# Designing a nanobody against RuvC

Our target was the bacterial crossover junction endodeoxyribonuclease RuvC: MIVMGIDPSTITTGYGIVTYEGNKILPVDFGVIRTNTAQALPSRLLTIFESMSLLIDRFHPDEIAVEEIFQARNAQMALKLGQARGVVILASALKDISTAEYSPREVKLAVVGYGNASKEQVRRMIRDLLSIHKERMEYDAADALAVAVCHCHRVGMRQRMSQ

Our starting binder was a nanobody of 121 residues: QVQLVESGGGMVQPGGSLRLSCAASGFNFSARAMSWVRRAPGKGPEWVSTINGNGDITSYADSVKGRFTISRDNAKNTLYLQMNSLKPEDTALYYCARIYYGPKDIGIGHWGQGTQVTVSS

Structure prediction before any mutation:
């Protein structure tokens, strides 16, 4: 099973791709979708949408996991995050890929073991869990990998419970 | 109006290299993903490669992977395809295309007149 995790933003959207087989999680790729902040929001959303479509076509994820909007600094930031997140969900729906949503607290608990971990703690744990020691990893990419790992754990739990 | 003008085609021997260019105008080039598509004699269109608007996410058809490199210069509104280790099977009319997203389709919405690439001994 191929899982793509997404950390949406109108500026830098993180993506992380893993395989989940036999309770093993292995990294495939990670990075960020960058937009040009000198361009208007519609153009930035279009870049996110088309980049998502390209990633889906390249990696063929079976499922996509997206971080929920839970803690925004203000209402305008929450609206922009919602717009970026909506574009990600739309791209997934167009390709008939189901999406799952996870709160930041759920993601941190799944990766680090407690809900209030720092970004550096999350990135350090993702490097250890996935054996990614030499590659540069942006925080947004680490967060996206963490969303994917969180989803894999939830899939494993559901499979064991249904047996 | 959207215009896409390809150039850089020609005749080369097997193993040779060519660099295709596509001049784009009439739309926000740097916000849009762009593709190369080719049409071999007697065949339908074949997708070759796609690059996102920022230029940092790319994808290739298996038949060209490792030999072709897609790139773009957003300051010049120009798309490129570097073709190395060319084979007779690469002989085709090459089109620069802007991705179109229809209800069931992420296919090609606009494309140019094409540039001919011929690989023969």
């Amino acid at each position: 099973m191929i899982v793509m995790g997404i950390d949406p933003s109108t500026i830098t959207t993180g993506y992380g791709i893993v395989t989940y087989e036999g309770n093993k999680i292995l990294p495939v790729d990670f990075g960020v979708i960058r937009t040009n902040t000198a361009q208007a929001l519609p153009s930035r959303l279009l870049t996110i949408f088309e980049s998502m479509s390209l990633l889906i076509d390249r990696f063929h994820p079976d499922e996509i996991a997206v971080e929920e909007i839970f803690q925004a600094r203000n209402a305008q930031m929450a609206l922009k995050l919602g717009q970026a997140r909506g574009v990600v969900i739309l791209a997934s729906a167009l390709k008939d890929i189901s999406t799952a949503e996870y709160s930041p607290r759920e993601v941190k608990l799944a990766v680090v073991g407690y809900g209030n971990a720092s970004k550096e703690q999350v990135r350090r744990m993702i490097r250890d869990l996935l054996s990614i020691h030499k590659e540069r990893m942006e925080y947004d990419a680490a967060d996206a990998l963490a969303v994917a790992v969180c989803h894999c754990h939830r899939v494993g739990m559901r499979q064991r419970m249904s047996q | 109006q959207v215009q896409l003008v390809e150039s850089g085609g020609g005749m080369v021997q097997p193993g040779g290299s060519l660099r295709l260019s596509c001049a784009a105008s009439g739309f926000n080039f740097s916000a849009r993903a762009m593709s190369w598509v080719r049409r071999a004699p007697g065949k339908g269109p074949e997708w070759v490669s796609t690059i996102n608007g920022n230029g940092d996410i790319t994808s290739y058809a298996d038949s060209v992977k490792g030999r072709f490199t897609i790139s773009r210069d957003n300051a010049k509104n120009t798309l490129y395809l570097q073709m190395n280790s060319l084979k007779p099977e690469d002989t085709a009319l090459y089109y620069c295309a802007r991705i179109y997203y229809g209800p069931k389709d992420i296919g090609i919405g606009h494309w140019g007149q094409g540039t001919q690439v011929t690989v023969s001994s």

Let's get to know the site, numbering each chain sequentially rather than by an antibody scheme. Most of it lay along a target helix from S43 to R58, where hydrophobic L46, L54 and L55 sat among polar and charged residues. Target R34, on a strand, and Q39, in a loop, lay alongside. The binder's CDR1 loop met the start and middle of the helix, CDR2 reached its far end and the strand, and CDR3 rested against target S53.

The structures and outcomes you will hear about came from a structural model, so treat them as plausible predictions that no experiment has checked. A script chose the substitutions, applying them each time to the best design so far.

## CDR1 and the middle of the helix

We began with A31L/R32N, both in CDR1. Binder A31 had rested against target S43 and made a backbone hydrogen bond to target T47. Binder R32 had lain across target L46 and E50, forming a salt bridge with the glutamate. This design scored far below the start. The model could not place it reliably, so there were no new contacts to inspect. Asparagine has neither the charge nor the reach of arginine, and leucine may have crowded the helix, but we could not separate those effects.

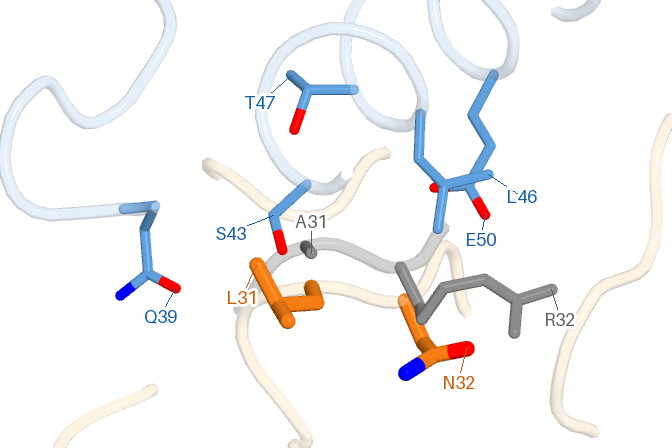
A31L/R32N is shown near target S43, L46, T47 and E50, with old side chains in gray, new ones in orange and target residues in blue. Only one of the repeated predictions is pictured each time, with dashes for its possible hydrogen bonds; a bond that most other predictions lack is treated as absent in the text.

Next came R32S/I99L, which replaced the same salt-bridging arginine along with a CDR3 isoleucine that had only grazed target E50. Predicted binding was much weaker, again without a trustworthy pose. Both designs had given up binder R32, which suggested that its pairing with target E50 helped to locate the nanobody. We kept the starting sequence.

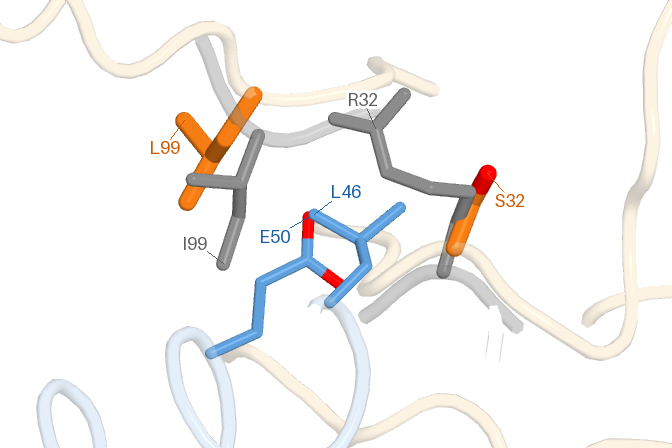
R32S/I99L is shown beside target L46 and E50.

## CDR3, CDR2 and the far end of the helix

Y101R exchanged the CDR3 tyrosine that had leaned on target S53 for an arginine. Predicted affinity rose, and Y101R was carried forward. The new side chain only brushed target S53 and K95, while binder N52 stopped packing against target S51. Those contacts did not explain the gain, although this position evidently had no need of an aromatic ring.

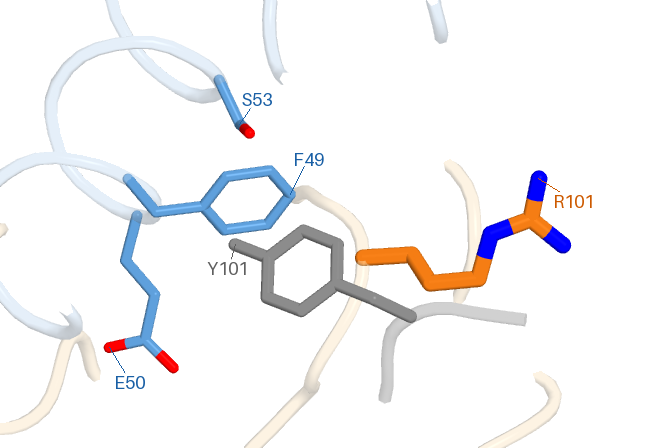
Y101R is shown with target F49, E50 and S53.

On that background came T58W/P103T. Binder T58, in CDR2, had made a backbone hydrogen bond to target R58, and binder P103, in CDR3, had sat against target D57. The pair was predicted to be harmful and was dropped. Tryptophan kept the backbone bond without adding a contact, and threonine hardly reached target D57. Losing the packing and rigidity of proline was a plausible cause, though the bulky tryptophan could also have contributed.

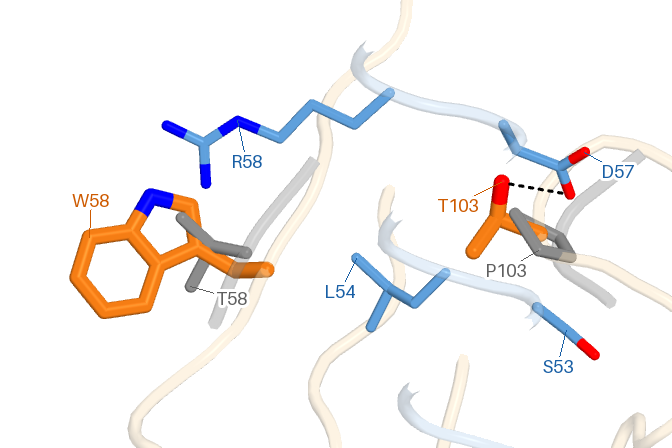
T58W/P103T is shown with target S53, L54, D57 and R58.

Now consider N54Q/S59D, both in CDR2. Binder N54 had touched target R34, while binder S59 had touched target L54 and R58. Predicted binding was stronger, so both substitutions joined Y101R. The longer glutamine reached target T35 as well as R34. The aspartate stayed against target R58 but left target L54, which binder P103 now contacted. Extra reach may have helped, as may a negative charge beside an arginine, although no salt bridge appeared there. Neither substitution could claim the credit alone.

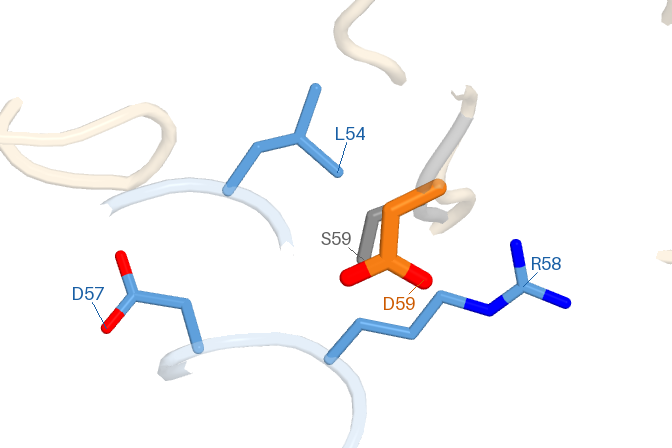
S59D is shown with target L54, D57 and R58.

## Around the target's E50

R32A/I51L cut back the binder arginine that had spanned target L46 and E50, and altered a CDR2 isoleucine in marginal contact with target L54. Predicted affinity fell steeply, and the design was set aside. The model found no dependable way to dock it. Since isoleucine to leucine was a conservative change at a peripheral position, the missing arginine and its salt bridge looked the likelier cause.

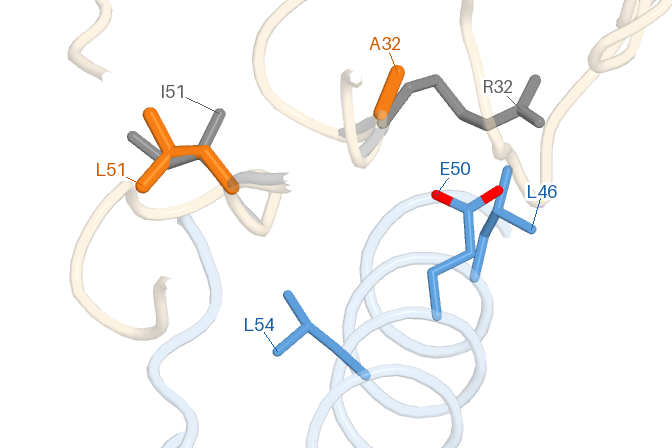
R32A/I51L is laid onto the earlier design's pose, beside target L46, E50 and L54.

What about A33L/Y100L? Binder A33, in CDR1, had packed against target E50 and made a backbone hydrogen bond to it. Binder Y100, in CDR3, had just skimmed target F49 and E50. This design scored above the best design so far and took its place.

Binder L33 kept the alanine's contacts and extended to target L54, while binder L100 made no lasting contact. Elsewhere, binder S30 gained a hydrogen bond to target N36, binder Q54 packed against that same asparagine, and binder D56 bonded to the backbone of target R34. Leucine against leucine may have seated the interface more snugly, but removing the tyrosine could also have let the loops settle.

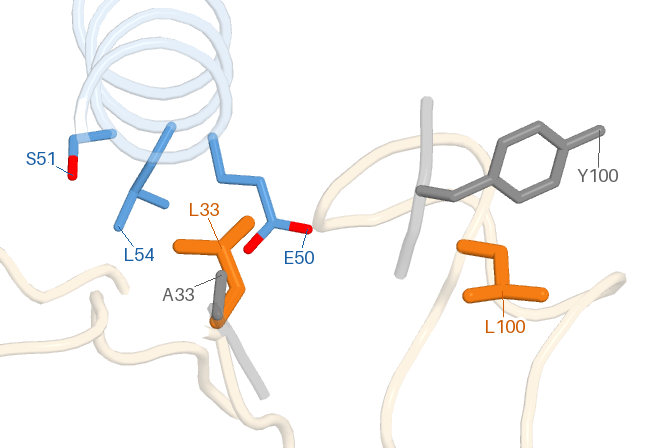
A33L/Y100L is shown with target E50, S51 and L54.

## The start of the helix and the flanking contacts

With A33L/N54Q/S59D/Y100L/Y101R now in place, we came to A31V/D59S. Binder A31 had made its backbone hydrogen bond to target T47, and binder D59 had lain against target R58. The combination was predicted to be very harmful. Valine pressed against target Q39 and S43, but the backbone bond disappeared. So did the hydrogen bonds from binder S30 to target N36 and Q39, and the recovered packing of binder N52 on target S51. Binder S59 still touched target R58, without a complementary charge. A displaced CDR1 and weaker attraction may both have contributed.

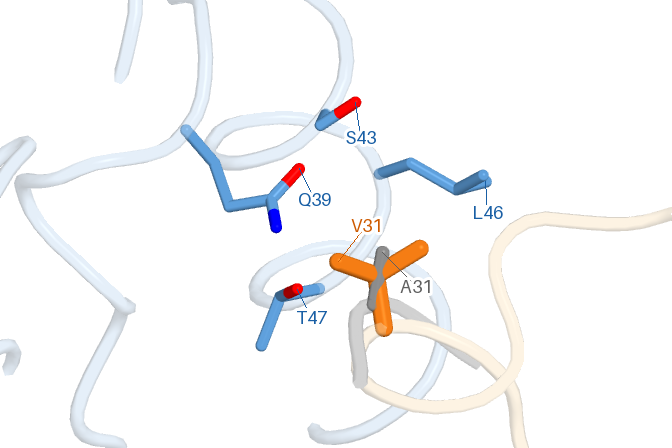
A31V is shown with target Q39, S43, L46 and T47.

A31V/I99G changed the same alanine, bonded to target T47, together with a CDR3 isoleucine that by now had no stable contact with the target. Predicted affinity fell. This time valine kept the backbone bond and touched target S43 and L46. However, binder N28 lost its hydrogen bond to target S43, binder S30 lost its bond to target N36, and binder N52 no longer packed against target S51. The valine's contacts seemed to come at its neighbors' expense, and glycine may also have loosened CDR3.

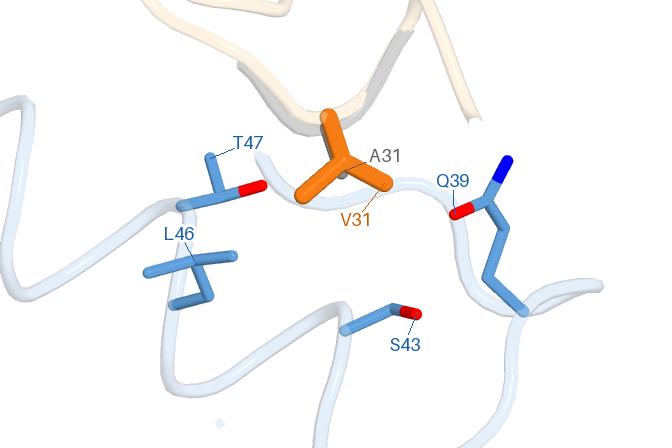
A31V is shown facing target Q39, S43, L46 and T47.

Then came A31S alone, adding a hydroxyl to the alanine that had bonded to target T47. It was predicted to be harmless, scoring about level with the best design so far, which kept its alanine. Serine preserved the backbone bond and touched target S43, while binder S30 lost its hydrogen bond to target Q39. A small side chain apparently fitted, with the gain and loss roughly cancelling.

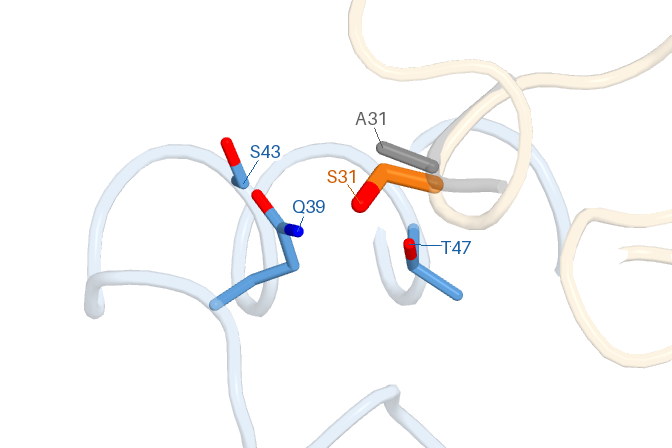
A31S is shown with target Q39, S43 and T47.

A31V/K104I involved both ends of the helix. Binder A31 had bonded to target T47, and binder K104, in CDR3, to the backbone of target D57. Predicted binding became much weaker. Valine kept its backbone bond and met target Q39 and S43, but binder N28 let go of target S43, and binder S30 of target N36 and Q39. Isoleucine, whose side chain cannot donate a hydrogen bond, found no steady partner, although binder R101 moved against target D57. Losing polar contacts at both ends probably accounted for the large drop.

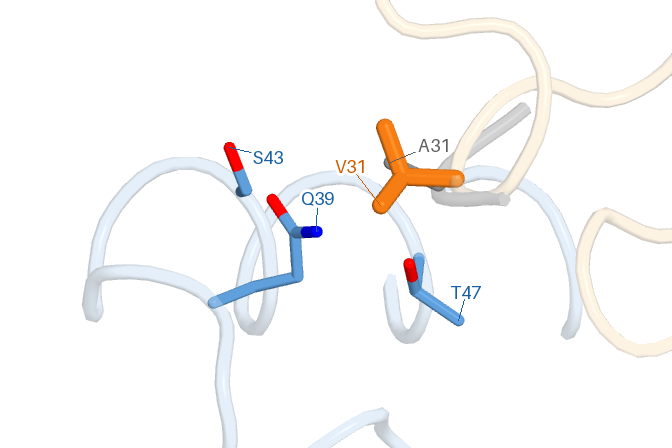
A31V is shown beside target Q39, S43 and T47.

D56S/K104I paired replacement of that lysine, bonded to target D57, with a change facing the strand. Binder D56 had packed against target V32 and R34, holding the arginine through a salt bridge and a hydrogen bond to its backbone. The design scored below the best design so far.

Serine only grazed target V32, and isoleucine only grazed target L94. Binder Q54 took over the bond to the backbone of target R34 but left target T35. Binder S30 also lost target N36, and binder L33 lost target L54. A neutral glutamine could not replace the salt bridge, which may explain part of the cost alongside the missing lysine.

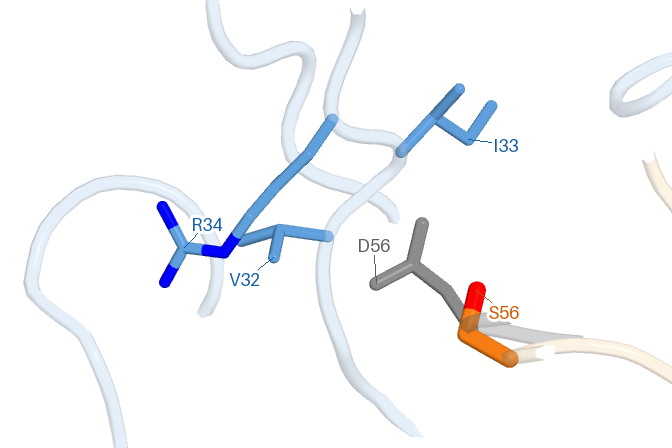
D56S is shown with target V32, I33 and R34.

In A31V/I108G, the alanine bonded to target T47 changed along with a CDR3 isoleucine that had made no persistent target contact. This was predicted to be harmful. Glycine likewise stayed off the target, and valine made only glancing contacts with target Q39 and the helix. The hydrogen bonds from binder N28 to target S43 and from binder S30 to target N36 vanished, as did the packing of binder N52 on target S51. That familiar pattern pointed toward valine, without ruling out an effect of glycine on the loop.

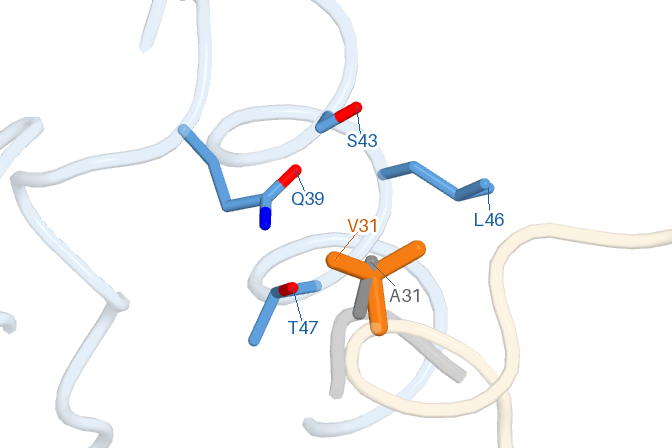
A31V is shown among target Q39, S43, L46 and T47.

So what did A31V do alone, replacing just the alanine bonded to target T47? Predicted affinity fell. Valine merely brushed target Q39, S43, T47 and E50, the backbone bond was gone, and binder N28, S30 and N52 suffered the same losses as in the previous design. Here we could assign the cost to one substitution. Since alanine and serine both fitted, the branched side chain was probably too bulky for CDR1 to sit properly. The larger drops with D59S and K104I also suggested that those substitutions had carried costs of their own.

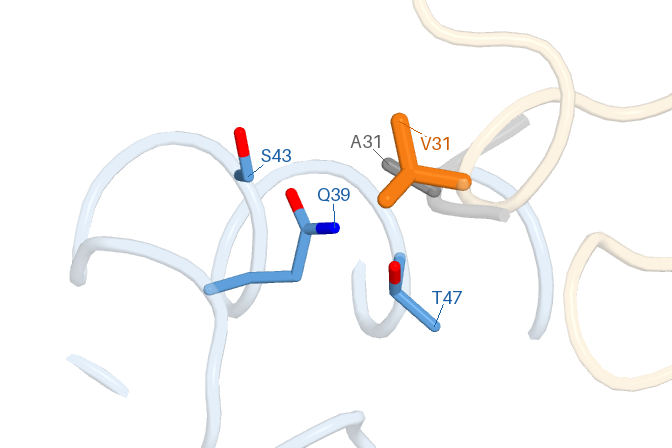
A31V is shown next to target Q39, S43 and T47.

A31V/D56S replaced both the alanine at target T47 and the aspartate that had held target V32 and R34. Predicted binding was weaker than for the best design so far. Both new side chains touched the target only lightly. Binder Q54 again picked up the backbone of target R34, this time leaving target T35 and N36, and binder S30 lost its bond to target N36. The drop was broadly like that for A31V alone, so the cost of D56S itself remained uncertain, perhaps because the glutamine partly compensated.

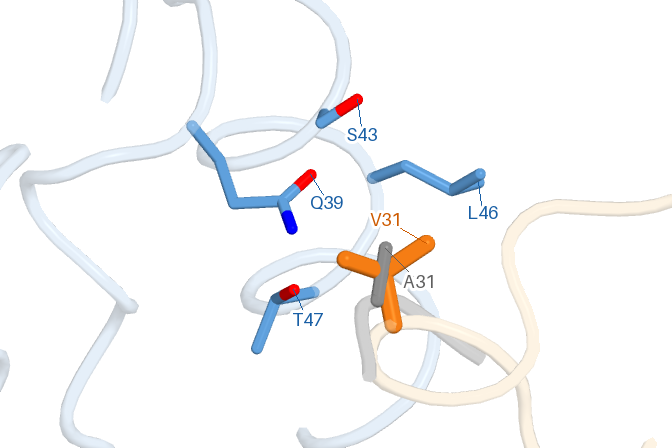
A31V is shown near target Q39, S43, L46 and T47.

## Along the helix, from the target's R58 to the loop

D59S/P103G changed binder D59, which had rested on target R58, and binder P103, which had nestled against target S53, L54 and D57. It scored far below the best design so far. Serine still met target R58, but glycine retained only a faint contact with target D57. Farther away, binder S30 and Q54 lost target N36, and binder N52 lost its packing on target S51. Removing the proline ring likely cost both surface contact and loop stiffness, and the lost negative charge may have added to that.

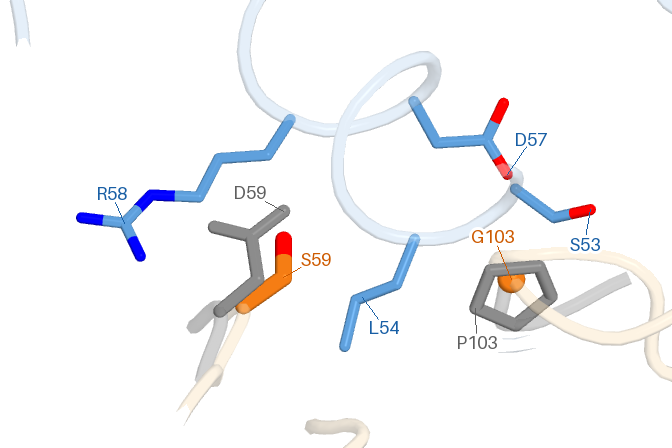
D59S/P103G is shown with target S53, L54, D57 and R58.

S30P/R32I took us back to CDR1. Binder S30 had hydrogen-bonded to target N36 and Q39, while binder R32 had covered target L46 and paired with target E50. Predicted affinity fell sharply, and no reliable pose emerged. Proline lacks serine's hydroxyl and constrains the backbone, and isoleucine cannot form a salt bridge. Either could have mattered, but the result matched every other design that lacked binder R32.

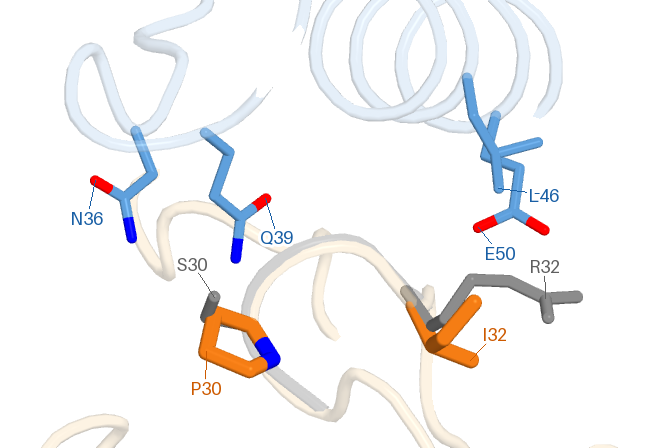
S30P/R32I is laid onto the earlier design's pose, beside target N36, Q39, L46 and E50.

## The whole interface

The best design overall carried A33L/N54Q/S59D/Y100L/Y101R. It scored far above the start, and its interface was modelled with confidence.

Here was its sequence: QVQLVESGGGMVQPGGSLRLSCAASGFNFSARLMSWVRRAPGKGPEWVSTINGQGDITDYADSVKGRFTISRDNAKNTLYLQMNSLKPEDTALYYCARILRGPKDIGIGHWGQGTQVTVSS

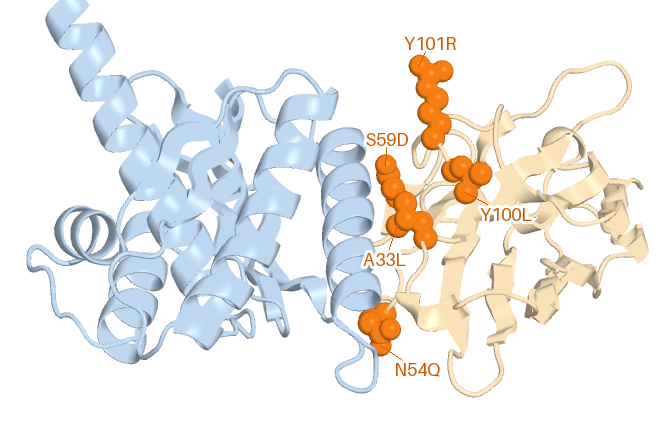
The whole final complex is shown with the target in pale blue, the binder in pale orange and the side chains that differ from the start as orange spheres.

So what did this target want from a binder? At the center, the predictions favored arginine at binder position 32, long enough to cover target L46 and charged to pair with target E50. Every design without it lost a reliable pose, although it was never changed alone. Around it, they favored a small alanine or serine at binder position 31, and polar binder N28 and S30 for hydrogen bonds to target N36, Q39 and S43.

Farther along, the favored design covered target L54 with binder L33, T50, I57 and P103, a largely hydrophobic group. At the edges, it placed acidic binder D56 and D59 beside target R34 and R58, laid binder Q54 along target R34 to N36, and reached the backbone of target D57 with binder K104. Support for those choices came from modelled contacts and paired substitutions, so their individual shares remained uncertain. Arginine was preferred to tyrosine at binder position 101, for reasons the contacts did not reveal.

The predictions argued against branched bulk at binder position 31, against giving up binder R32 or P103, and against stripping the charged side chains from the edges. They favored added contact where it left CDR1's hydrogen bonds intact.